# Designing a minibinder for an ArsR family regulator

The target is an ArsR family transcriptional regulator from an unclassified Halobellus, possibly a single domain of it.

Target sequence: MGTEAGRDVASTVTNSARKELLRVFKRTTDPVLTAPEVAEELDITQQAAHKKLQAAHKEGEIRRKKVGASAVVWWTDESCPDYVSDSA

Starting binder sequence: SPEEERRRFILQRARRIVGVHRLTGDEELTRFMIRSILRMLSPENRDKFAETILRNAAGLSERQRRIIARLIEEVKAEQ

This is the structural model for those sequences.
Amino acid sequence: MGTEAGRDVASTVTNSARKELLRVFKRTTDPVLTAPEVAEELDITQQAAHKKLQAAHKEGEIRRKKVGASAVVWWTDESCPDYVSDSA
Amino acid sequence: SPEEERRRFILQRARRIVGVHRLTGDEELTRFMIRSILRMLSPENRDKFAETILRNAAGLSERQRRIIARLIEEVKAEQ
């Protein structure tokens, strides 16, 4: 019983953190971002940003591609929201 | 100036597209990046963006330049 309640709370917090991360991708005018760029936008460490990006990737919400030896680019594979596209 | 900011935006995005394509060869990703930026631009700036991509692709092989040129035309036709 407590474990289920704890998981419900953890799911709610994870959902909020995930929404915050996805808003970065909706705000950006760059089609792809790196973990340092996400960290800057969220004002968190690169390690924390990487953890958030990996979690969102595991949930299937964002995509990634390795570029070169150590860099990864991340992006959302959503259809272009007309609202964001019209603002440019 | 707003014109300088727009030119720098176009250049920065064109360079990133070419760089990512050079390192990945991923046509689907390249198409997505081109589409994302092109959709944000006025018709006049779309032509400037396409020209800037091709200019920055000069260091790629002829085959890769042809791929990028084709992707640009395909995305423009979607508009």

All structures and binding effects described here are computed predictions, not measurements.

## The surface around target Thr29 and Pro31

Q: Trial 1 makes the binder edits M33I/I37V. How does it compare with the reference, the best design so far, which is initially the starting binder?

A: Computed binding goes down sharply. In the reference, Met33 and Ile37 on the binder's second helix both rest against target Pro31, and Met33 also reaches target Val32. The variant has no reliable placement on the target. Its shorter side chains may fail to span the gap, though neither edit is tested alone.

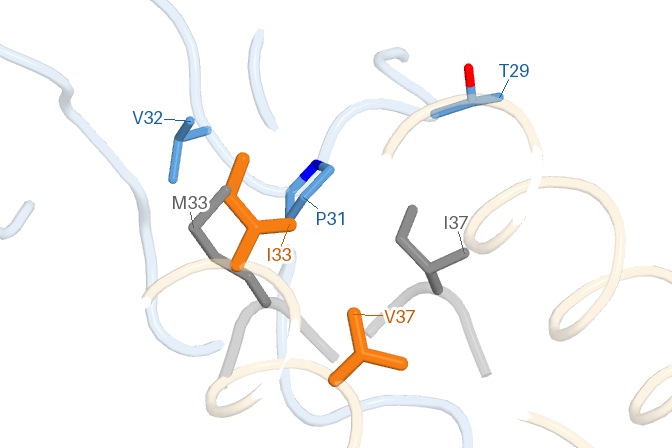
Binder edits M33I/I37V beside target Thr29, Pro31 and Val32, with old side chains gray, new ones orange and target residues blue. Dashes in these pictures mark polar contacts in a single prediction; the text follows the consensus of the predictions, so the two can differ.

Q: What does F9T do in trial 2?

A: It makes a far poorer predicted binder. Phe9, on the binder's first helix, lies against target Thr29, and with threonine there no dependable complex emerges. A small polar side chain probably cannot cover the surface that the ring does.

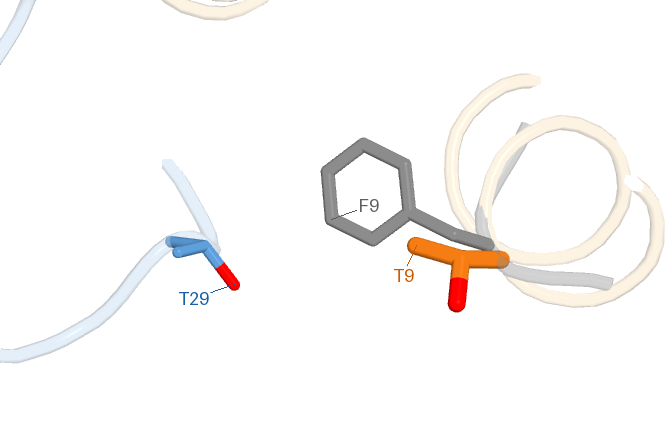
F9T near target Thr29, overlaid on the earlier pose.

## The patch at target Pro31 and Trp75

Q: Trial 3 exchanges one hydrophobic side chain for another with F32L. What follows?

A: Predicted affinity is much lower. Binder Phe32, on the second helix, contacts the rings of target Pro31 and Trp75, whereas the leucine variant cannot be placed with confidence. Hydrophobicity alone seems insufficient here, perhaps because a flat aromatic face fits those rings better than a branched chain.

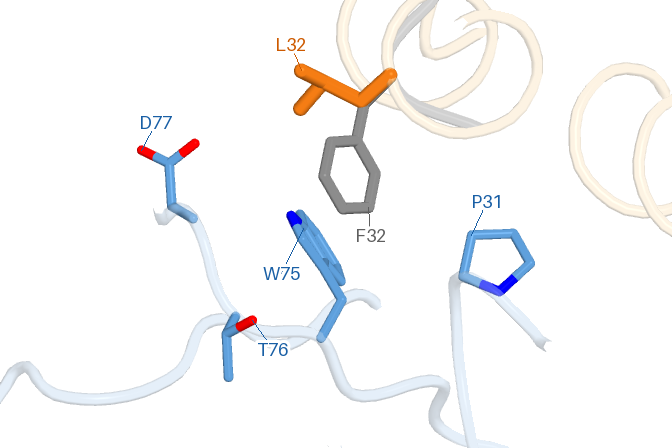
F32L with target Pro31, Trp75 and Thr76, overlaid on the earlier pose.

Q: How does L11I/T24V/F32N/M40K fare in trial 4?

A: The set is predicted to be severely damaging. In the reference, binder Thr24 meets target Lys65 and Val67, binder Met40 meets target Thr29, and binder Leu11 has no lasting contact. The variant's binding arrangement is uncertain. Losing the binder's Phe32 ring is a plausible cause, given trial 3, but the other edits may contribute.

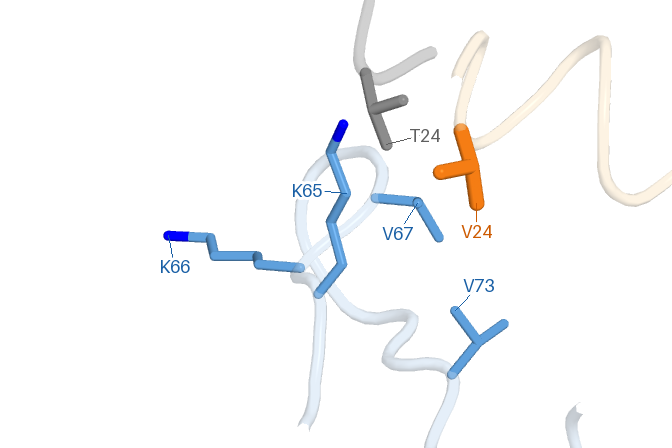
T24V beside target Lys65, Lys66, Val67 and Val73.

Q: What is the effect of T24S/F32Y in trial 5?

A: Computed binding goes up, and this design becomes the reference. Binder Tyr32 keeps the ring contacts with target Pro31 and Trp75 and adds hydrogen bonds to the backbone of target Pro31 and Thr76. Binder Ser24 still meets target Lys65 but gives up Val67. The tyrosine hydroxyl is the likelier source of the gain, although the edits are not separated.

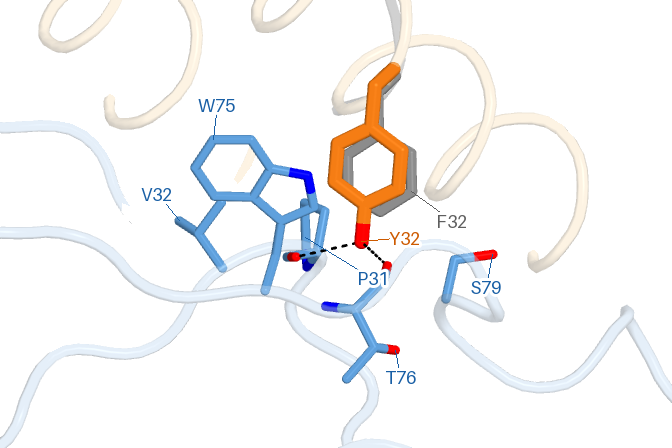
F32Y among target Pro31, Val32, Trp75 and Thr76.

## Target Asp30 and the neighboring loops

Q: Trial 6 introduces R13N/Y32T/M40N/L41I. What happens?

A: These edits are predicted to destabilize the complex greatly, leaving no trustworthy model of it. In the reference, binder Arg13 hydrogen-bonds to target Thr29 and forms a salt bridge with target Asp30. Binder Met40 lies against target Thr29, Cys80 and Pro81, while binder Leu41 only grazes target Tyr83. Removing a charge, a ring and a long nonpolar chain together probably weakens several anchors.

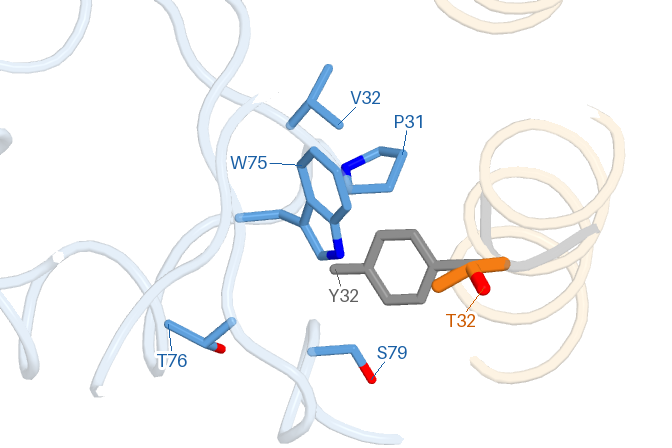
Y32T with target Pro31, Trp75 and Thr76, overlaid on the earlier pose.

Q: Where does R13N/Y32N/M40K/S42D lead in trial 7?

A: It yields a much poorer predicted binder, with no well-defined position on the target. Binder Arg13, Tyr32 and Met40 are again replaced, along with Ser42, a binder loop residue that contacts target Tyr83. Asparagine can form hydrogen bonds, but it presumably cannot supply arginine's charge or tyrosine's broad face.

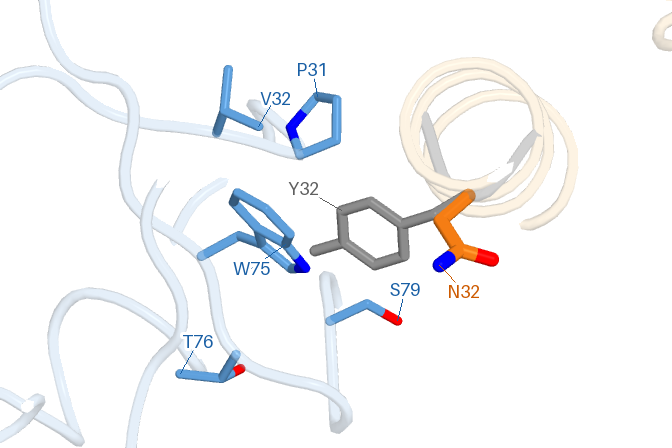
Y32N near target Pro31, Trp75 and Thr76, overlaid on the earlier pose.

Q: What comes of the single edit R13P in trial 8?

A: Predicted affinity is far lower. Binder Pro13 keeps none of arginine's contacts with target Thr29 and Asp30. The binder also shifts, and its Ser24 leaves target Lys65. Proline has neither a charge nor a backbone amide hydrogen, so it may disturb the first helix as well as removing the salt bridge.

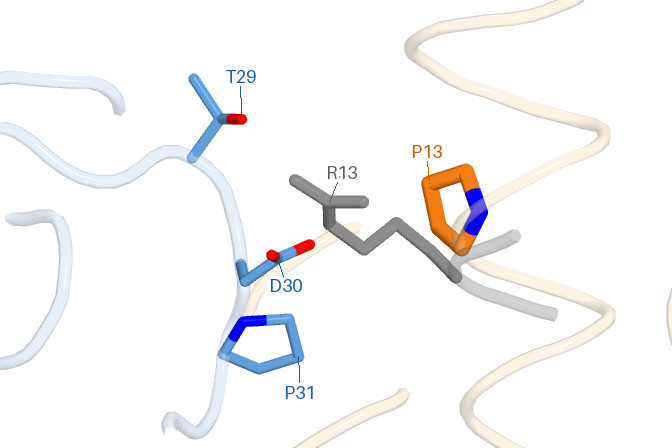
R13P beside target Thr29, Asp30 and Pro31.

Q: How does Y32W/S42N compare in trial 9?

A: Computed binding goes down steeply. Binder Trp32 still touches target Trp75 but lacks tyrosine's backbone hydrogen bonds and its packing against target Pro31. Binder Asn42 loses the contact with target Tyr83. Elsewhere, binder Arg16 and Met40 stop packing against target Asp30 and Cys80, respectively. The larger ring may be the wrong shape for this patch, though the loop edit could also matter.

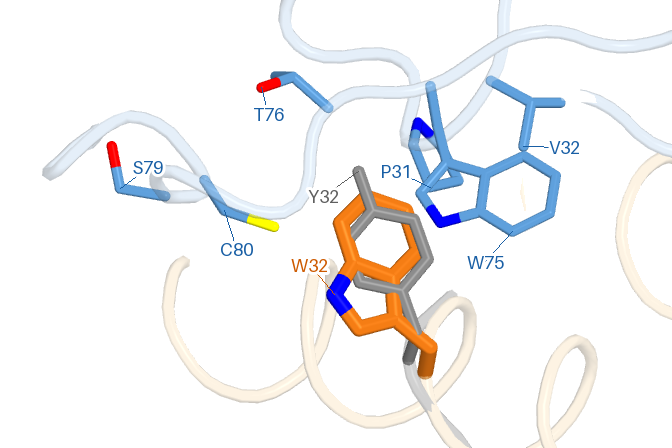
Y32W among target Pro31, Trp75, Thr76 and Cys80.

Q: Trial 10 alters the second helix with Y32F/S36E/I37T/R39D. What is the result?

A: The combination is predicted to be highly damaging, and its contacts cannot be assigned reliably. In the reference, binder Ser36 and Ile37 sit against target Pro31, and binder Arg39 forms a salt bridge with target Asp82 and a backbone hydrogen bond with target Tyr83. Binder Asp39 might repel target Asp82, while glutamate and threonine may suit the nonpolar proline poorly. Phenylalanine serves in the starting binder, so the lost hydroxyl is unlikely to be the whole explanation.

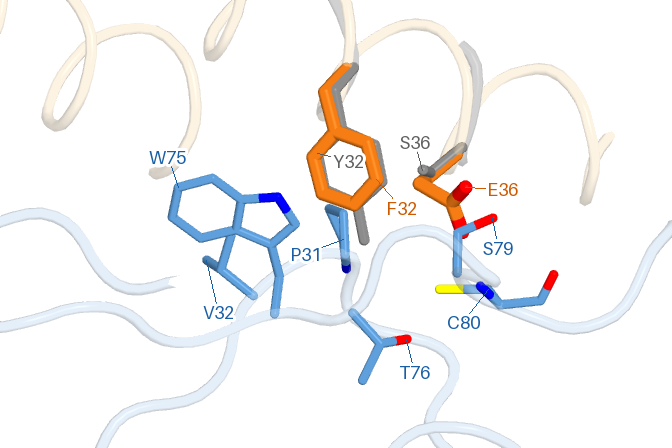
Y32F/S36E with target Pro31, Trp75 and Cys80, overlaid on the earlier pose.

Q: What does R16E/M40V bring in trial 11?

A: Predicted affinity is much lower, and no convincing bound arrangement appears. Binder Arg16 in the reference forms salt bridges with target Asp30 and Glu37 and hydrogen-bonds to the backbone of target Val32. Glutamate would likely be repelled by those acids. Binder Val40 may also be too short to reach target Thr29, Cys80 and Pro81 as methionine does.

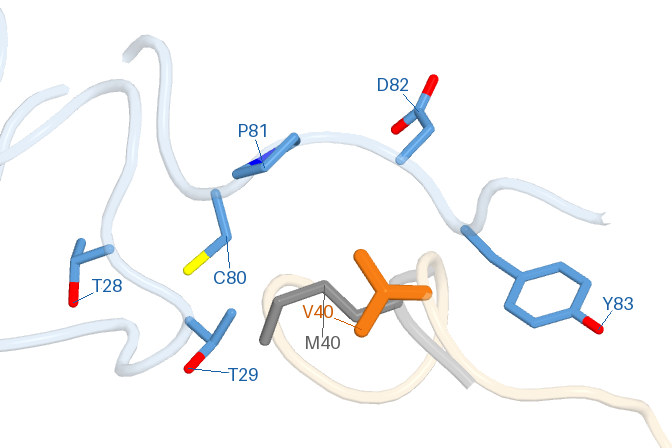
M40V near target Thr29, Cys80 and Pro81, overlaid on the earlier pose.

## Around target Val67 and Gly68

Q: Trial 12 removes a side chain with L23G. How does it fare?

A: The edit is predicted to stabilize the complex and is carried into the reference. Leu23, late in the binder's first helix, leans on target Val67. Binder Gly23 instead makes a backbone-to-backbone hydrogen bond with target Gly68. Glycine's small size and flexibility probably let the main chains approach each other.

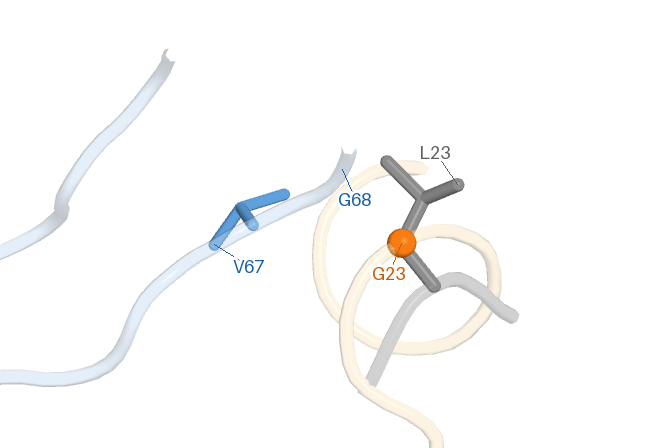
L23G beside target Val67 and Gly68.

Q: What happens with V20I/M33V in trial 13?

A: Computed binding goes down by a wide margin, and the variant's placement is unresolved. In the reference, binder Val20 only brushes target Val67 and Val73, while binder Met33 covers target Pro31 and Val32. As in trial 1, a shorter, branched residue replaces methionine, suggesting that reach or flexibility matters there. Both trials include another edit, so this remains an inference.

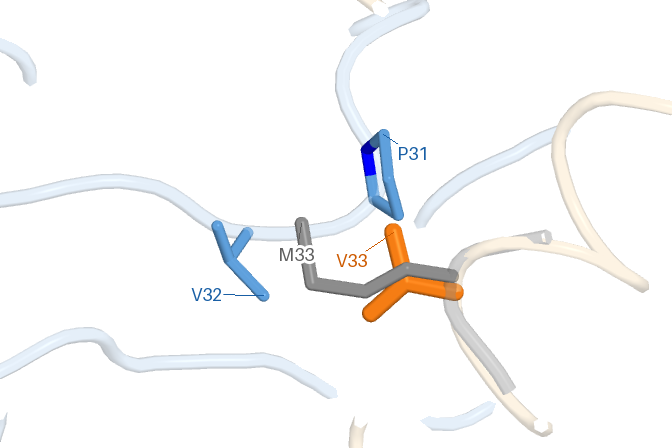
M33V with target Pro31 and Val32, overlaid on the earlier pose.

## Target Asp30 and the C-terminal tail

Q: How does R13K/S36A turn out in trial 14?

A: The pair is predicted to be tolerated, with computed binding about unchanged, and is not carried forward. Binder Lys13 keeps the salt bridge to target Asp30 but loses the hydrogen bonds to target Thr29. Binder Ala36 just skims target Pro31, whereas serine contacts target Cys80, and binder Arg16 loses its packing against target Asp30 and Val32. Positive charge may therefore be the main requirement at binder position 13.

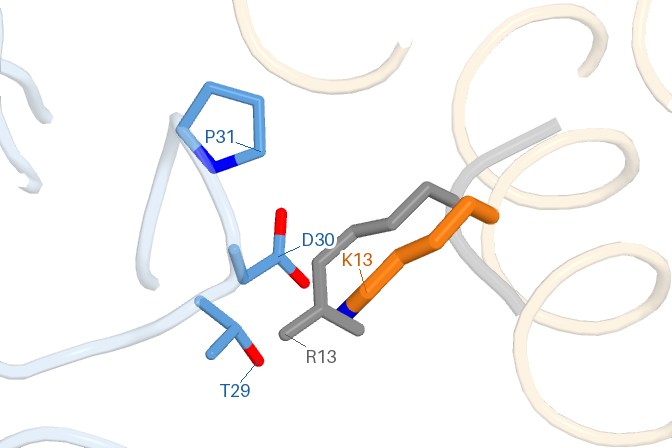
R13K beside target Thr29, Asp30 and Pro31.

Q: Trial 15 combines G19A/H21F/S42Q/V75A. What is the effect?

A: The result is a better predicted binder and becomes the reference. Binder Gln42 lightly touches target Ser85 and Ala88, where serine by this stage has no stable contact. Binder Ala19 grazes target Val67 as glycine does, and binder positions 21 and 75 have no persistent target contact before or after. These contacts do not explain the gain, and no single edit can be credited.

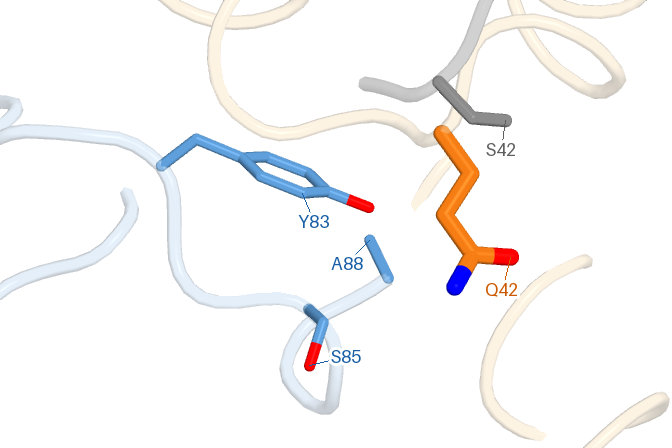
S42Q near target Tyr83, Ser85 and Ala88.

## The strand at target Lys65

Q: What follows from A19Q/V20Y/L29I/Q42R in trial 16?

A: The edits are predicted to destabilize the complex strongly, with no clear binding mode remaining. In the reference, binder Val20 rests on target Val67 and binder Leu29 contacts target Lys65 and Trp75, while binder Ala19 and Gln42 make only glancing contacts. Larger side chains might crowd the target strand, and isoleucine may fit differently from leucine.

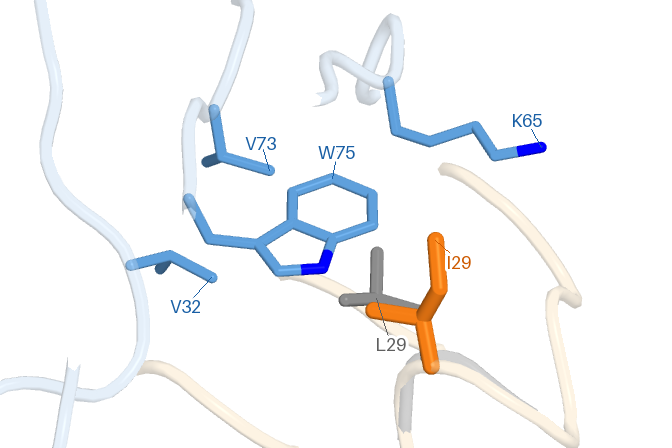
L29I with target Val32, Lys65, Val73 and Trp75, overlaid on the earlier pose.

Q: What does F9D/D26Y do in trial 17?

A: Predicted affinity is far lower, and the complex cannot be modelled with confidence. Asp26, in a binder loop, lies against target Lys65 and forms a salt bridge that tyrosine cannot make. Binder Phe9 now has only slight contact with target Thr29, but aspartate there could bring negative charge near target Asp30. Either edit may be responsible.

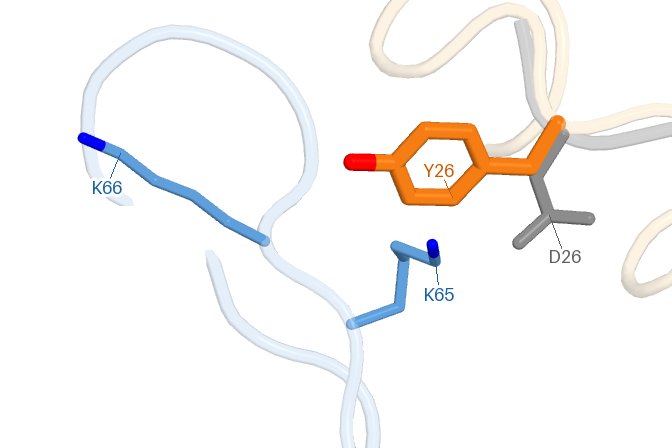
D26Y near target Lys65 and Lys66, overlaid on the earlier pose.

## The whole interface

The best design comes from trial 15 and carries G19A/H21F/L23G/T24S/F32Y/S42Q/V75A. It is a far better predicted binder than the starting design, and its interface is modelled with confidence.

Final binder sequence: SPEEERRRFILQRARRIVAVFRGSGDEELTRYMIRSILRMLQPENRDKFAETILRNAAGLSERQRRIIARLIEEAKAEQ

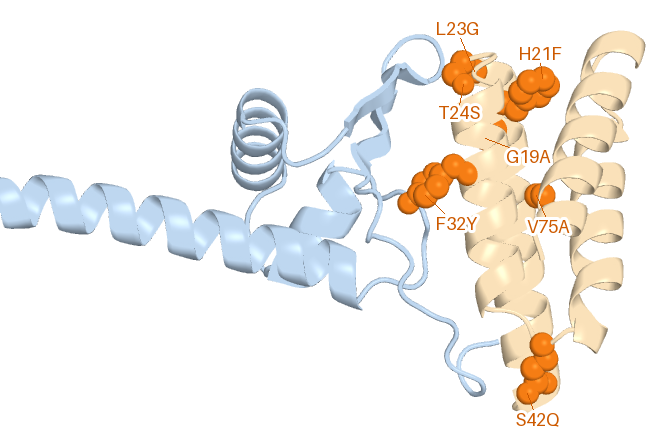
The final complex, with the target pale blue, the binder pale orange and side chains that differ from the start as orange spheres.

The predictions favor a largely nonpolar second helix covering target Pro31 and Trp75. Tyrosine appears best suited to binder position 32, where it combines ring packing with hydrogen bonds to the target backbone. Binder Leu29, Met33, Ile37 and Met40 supply the surrounding hydrophobic contacts, with a small residue at position 36.

Around this patch, the predictions favor complementary charges: binder Arg13 or Lys13 facing target Asp30, binder Arg16 facing target Asp30 and Glu37, and binder Asp26 facing target Lys65. Near the target strand they favor binder Gly23 for its backbone bond to target Gly68, accompanied by the compact Val20 and Ser24.

The clearest binder edits to avoid are F9T, F32L and R13P, each predicted to be very damaging alone. Combined edits also argue, less directly, against reversing the binder's interface charges, shortening its Met33, replacing its Met40, or putting tryptophan or a small polar residue at position 32.